The target is a DUF3846 domain-containing protein from Bacillota, possibly a single domain of it, and the binder is a nanobody.

Target sequence: MKVLMVQPGEIPHETDIESGLGSLQAAVDGPIQAVYPYEDPVALICNEEGKLIGLPLNRALRDDIGEIYDIIAGNFLITGLGEESFSDLSPDLMEKYKEQFLAPESFVRIGGKILAVKQPVPSPEDKERTQKPPHKSGPEL

Starting nanobody: QLQLVESGGGLVQAGGSMRLSCAASRNISRDQVGWHRQAPGKQRELVAKIFLEFAHYADSVKGRFTISRDNTKNTVYLQMNSLKVEDTAVYYCAAYDFSTFEAYWGQGTQVTVSS

The site on the target combines helix residues K51 and L52, strand residues including Q33, V35, D63, Y69, D70, I71, R109 and I114, and loop residues such as E48, E49, L57 and G112. Numbering is sequential along each chain and follows no antibody scheme. All structures, and each edit's effect on binding, are computed rather than measured.

## Variant 1

The binder's F98, in CDR3, rests against target K51, I71 and I114. What does F98H do?

Result: The calculation strongly disfavors it, and the start remains the running best. No reliable pose emerges. Histidine is probably too small and polar for this greasy patch.

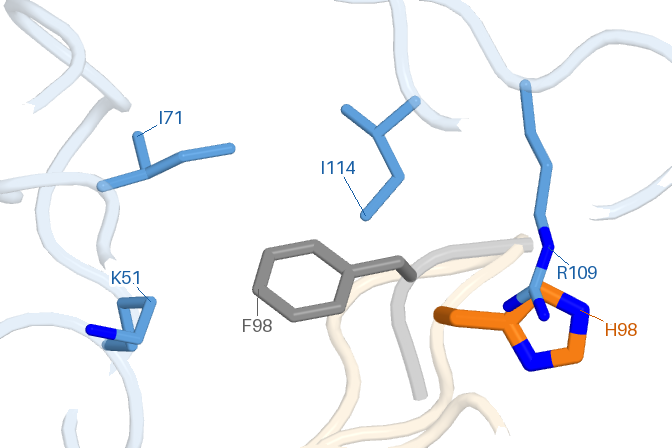
F98H overlaid on the earlier pose, with the old side chain gray, the new one orange, and target K51, I71, R109 and I114 blue. These views use one predicted model apiece and draw its polar contacts as dashes; only those that persist from model to model count as bonds in the text.

## Variant 2

In CDR2, F54 lies against target D63 and Y69. How does F54Y fare?

Result: Predicted binding is improved, making this the running best. Tyrosine keeps both contacts and adds a hydrogen bond to D63, the likely source of the gain.

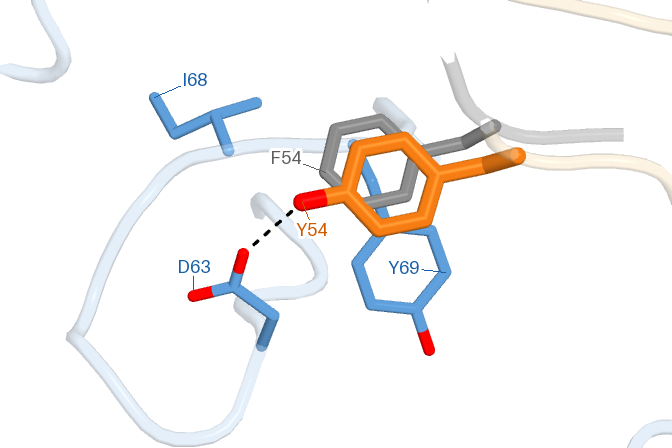
F54Y with target D63, I68 and Y69.

## Variant 3

CDR2's K49 bonds with target Q33 and D70 near the like-charged K51, while F98 covers target K51, I71 and I114. What about K49H with F98S?

Result: The pair is predicted to weaken binding greatly and is dropped. The binder cannot be placed confidently. Losing the salt bridge to D70, the ring or both may be responsible.

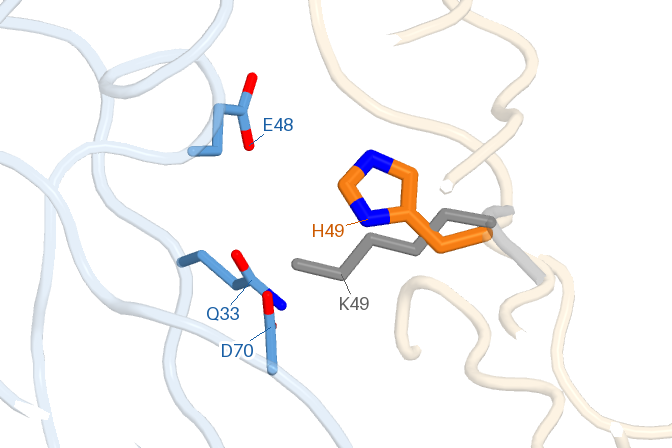
K49H overlaid on the earlier pose, with target Q33, E48 and D70.

## Variant 4

R30 in CDR1 grazes target G112, H56 in CDR2 hydrogen-bonds to target Q33, and F101 in CDR3 contacts target L57, F107 and V108. What follows from R30E, H56F and F101K?

Result: The predicted effect is positive, and all three carry forward. E30 meets target R109 and G112, with a backbone hydrogen bond to R109. F56 trades its hydrogen bond for contact with target V35, K101 makes little contact, and binder Q32 loses a bond to target D70. Better charge matching near R109 or added hydrophobic contact may help, but neither is isolated.

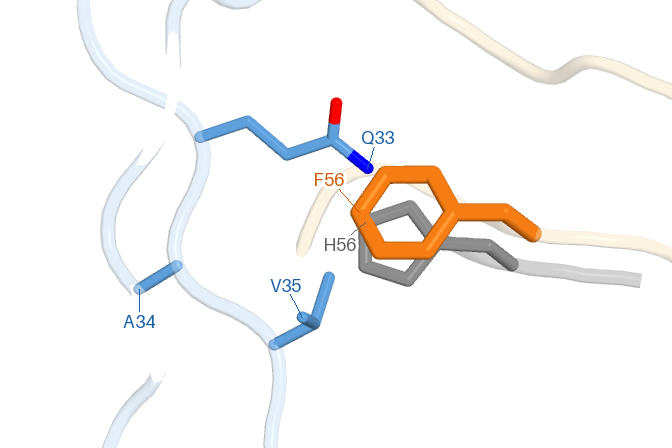
H56F with target Q33, A34 and V35.

## Variant 5

CDR1's Q32 hydrogen-bonds to target K51, which binder F98 touches along with I71 and I114. How do Q32E and F98Y compare?

Result: The calculation favors the pair, which joins the running best. E32 forms a salt bridge with K51, and Y98 additionally reaches target L57. Together these apparently outweigh E32's closeness to the acidic target D70.

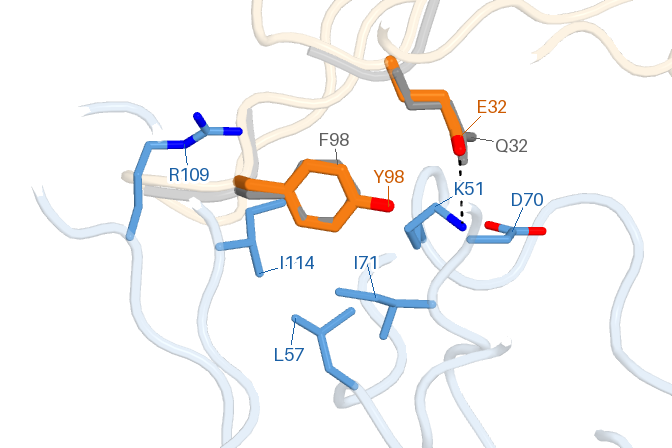
F98Y and Q32E with target K51, L57, D70, I71, R109 and I114.

## Variant 6

Y96 in CDR3 leans on target K51 and L57. What happens with Y96E?

Result: Predicted binding is sharply reduced, so Y96 stays. No dependable pose is found. Although glutamate could pair with lysine, it probably cannot replace the ring's nonpolar surface.

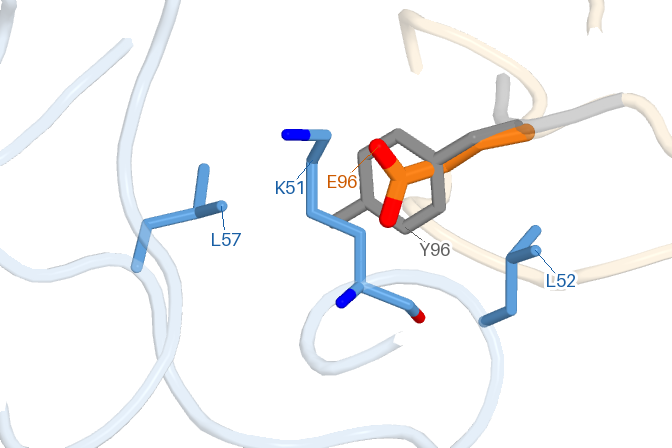
Y96E overlaid on the earlier pose, with target K51, L52 and L57.

## Variant 7

Binder E30 now has a salt bridge and backbone hydrogen bond to target R109 and touches G112, while CDR2's F51 contacts target Y69 and I114. What do E30D and F51Y change?

Result: Predicted binding is essentially unchanged, and the running best stands. D30 keeps only G112, Y51 keeps only Y69, and binder Y98 leaves target L57. The lost contacts seem dispensable here.

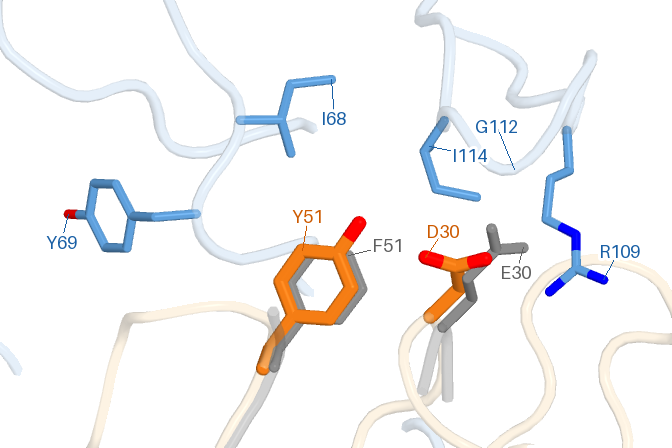
F51Y and E30D with target I68, Y69, R109, G112 and I114.

## Variant 8

Binder E32 pairs with target K51, close to D70. What is the effect of E32W?

Result: It is predicted to be very damaging and is not kept. The model settles on no trustworthy pose. Tryptophan removes the charge and may crowd this polar spot.

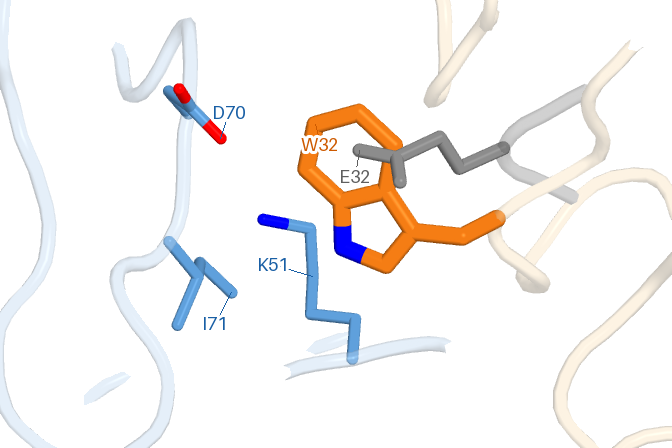
E32W with target K51, D70 and I71.

## Variant 9

Binder Y54 engages target D63 and Y69, CDR3's A95 brushes target L52, and Y98 spans target K51, L57, I71 and I114. What comes of Y54V, A95V and Y98V?

Result: The predicted effect is strongly negative, and none is retained. The pose shifts, V54 loses the D63 bond, V95 stays marginal, and V98 holds only I114. The missing rings are the likeliest cause, though the edits cannot be separated.

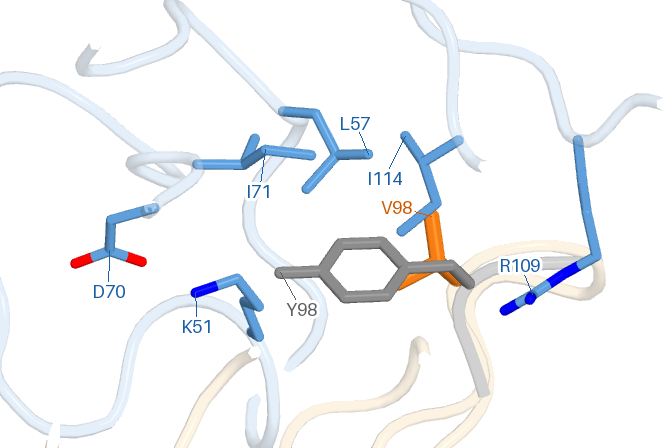
Y98V with target K51, L57, D70, I71, R109 and I114.

## Variant 10

Binder E30 meets target R109 and G112, and Y98 covers the patch around target I71. How do E30F and Y98R fare?

Result: They are heavily disfavored by the calculation and set aside. No pose is convincing. Arginine plausibly suits neither the hydrophobic patch nor the positive target K51, although E30F may contribute.

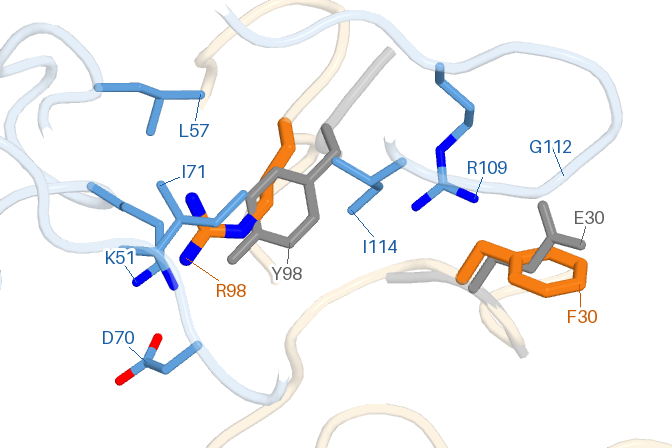
Y98R and E30F overlaid on the earlier pose, with target K51, L57, I71, R109, G112 and I114.

## Variant 11

Binder Y96 contacts target K51 and L57. What does Y96V do?

Result: It is predicted to weaken binding greatly, so tyrosine remains. In a shifted pose, V96 touches target K51 and L52 but misses L57, and binder E30 loses its salt bridge. Hydrophobicity without the ring's reach appears insufficient.

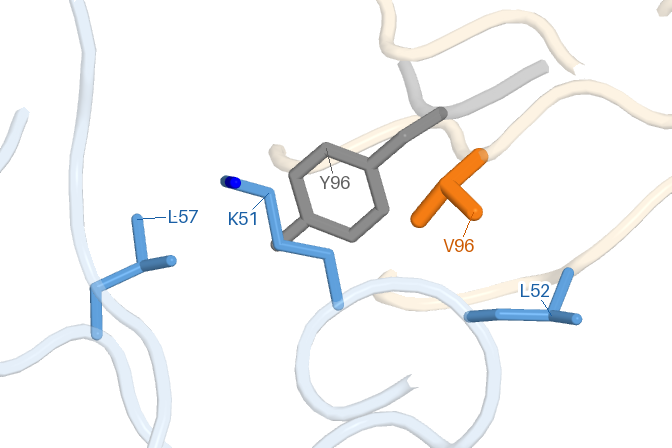
Y96V with target K51, L52 and L57.

## Variant 12

Binder E30 pairs with target R109, Y98 covers the target's I71 patch, and CDR3's A103 touches target L52. What about E30G, Y98F and A103G?

Result: The set is predicted to be tolerated, leaving the running best as it is. Both glycines make scant contact, while F98 retains target K51, I71 and I114. New contacts, including a salt bridge from binder D31 to R109, may compensate.

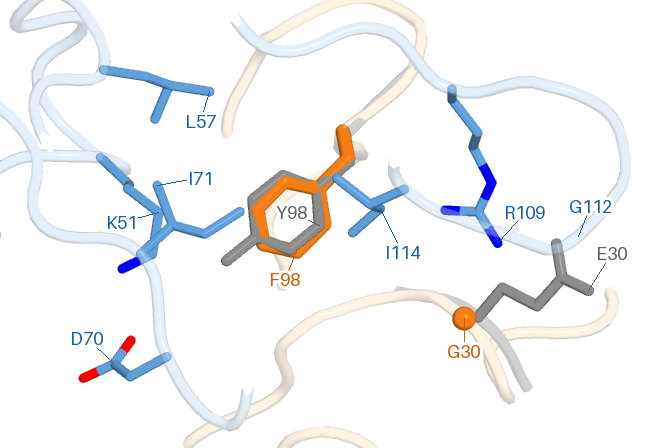
Y98F and E30G with target K51, L57, I71, R109, G112 and I114.

## Variant 13

In CDR3, A94 sits against target L52, Y96 against target K51 and L57, and S99 hydrogen-bonds to target R109. How do A94L, Y96F and S99G compare?

Result: Predicted binding is much reduced, and the edits are discarded. L94 and F96 keep the same partners, but G99 loses its bond and framework H36 parts from target E49. Leucine's bulk might disturb that region, though the contacts identify no single cause.

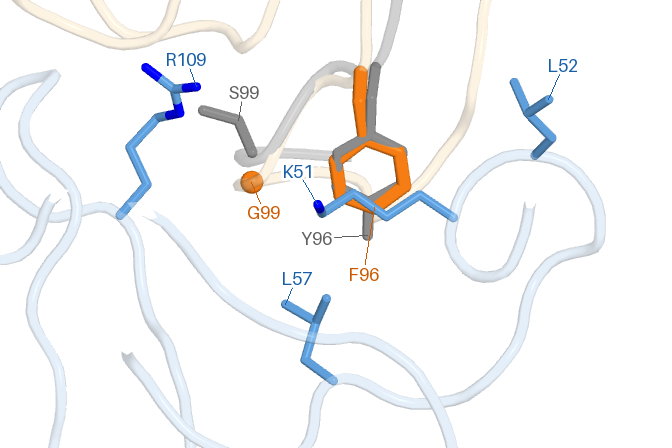
Y96F and S99G with target K51, L52, L57 and R109.

## Variant 14

Binder E30 bonds to target R109 and touches G112. What follows from E30Y?

Result: The predicted effect is about neutral, and E30 stays. Tyrosine lies against both residues while binder D31 takes over the salt bridge, which may explain the tolerance.

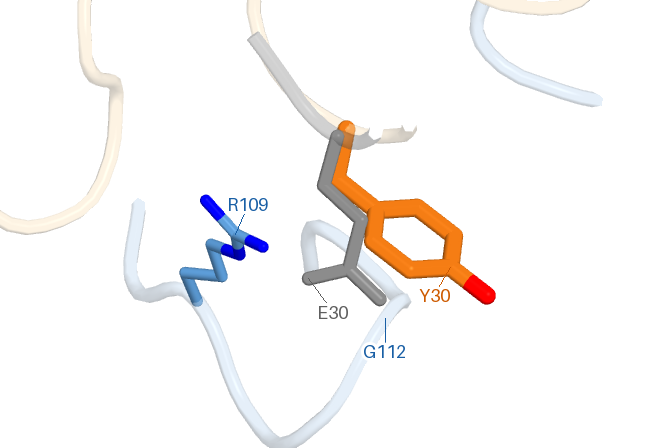
E30Y with target R109 and G112.

## Variant 15

Binder Y54 contacts target D63 and Y69, while Y96 and Y98 together cover target K51, L57, I71 and I114. What happens with Y54G, Y96P and Y98I?

Result: The combination is predicted to be highly damaging and is not adopted. The binder docks differently, with P96 on target S106 and V117, and I98 on target V108, I110, L115 and V117. Removing the rings probably unseats the original arrangement.

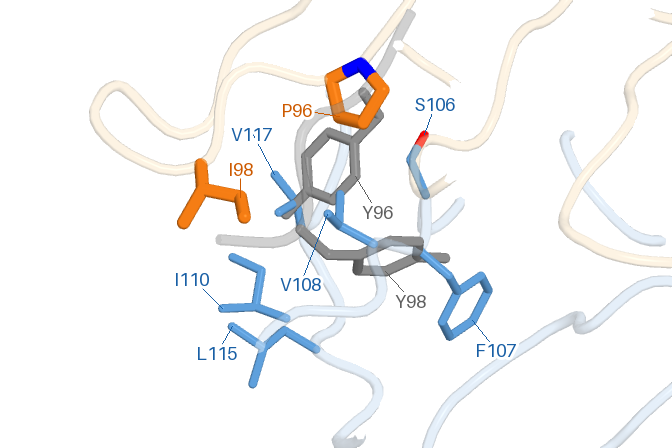
Y98I and Y96P, with the old binder overlaid on the new pose beside target S106, V108, I110, L115 and V117.

## What the target wants

The overall best is variant 5, carrying R30E, Q32E, F54Y, H56F, F98Y and F101K. Its predicted binding is far better than the start's, and its interface is modelled with confidence.

Final nanobody: QLQLVESGGGLVQAGGSMRLSCAASRNISEDEVGWHRQAPGKQRELVAKIFLEYAFYADSVKGRFTISRDNTKNTVYLQMNSLKVEDTAVYYCAAYDYSTKEAYWGQGTQVTVSS

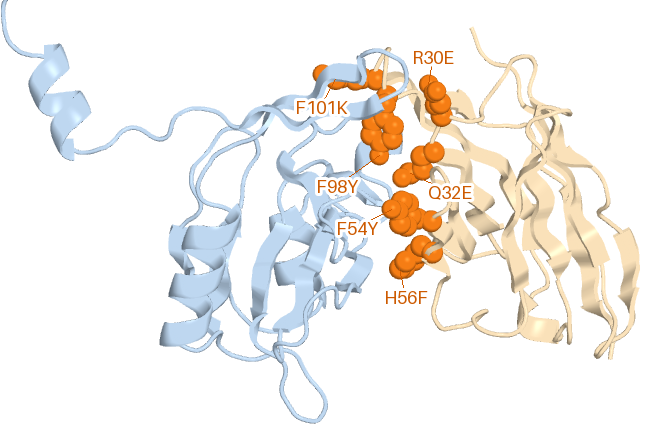
The final complex, with the target pale blue, the binder pale orange and side chains differing from the start as orange spheres.

The predictions favor large rings in CDR3 over target K51, L57, I71 and I114: tyrosine at binder position 96, and tyrosine or phenylalanine at 98. They also favor tyrosine at 54 for bonding to target D63. Glutamate at 32, facing target K51, and phenylalanine at 56, beside target V35, are supported only as parts of combinations. Position 30 accepts varied side chains.

Around these, the best model has framework H36, R44 and L46 holding target E48 and E49, binder K49 pairing with target D70, and binder A94, A103 and W105 surrounding target L52. The predictions argue against small or charged residues at 96 and 98, histidine at 98, tryptophan at 32 and, less certainly, added bulk at 94.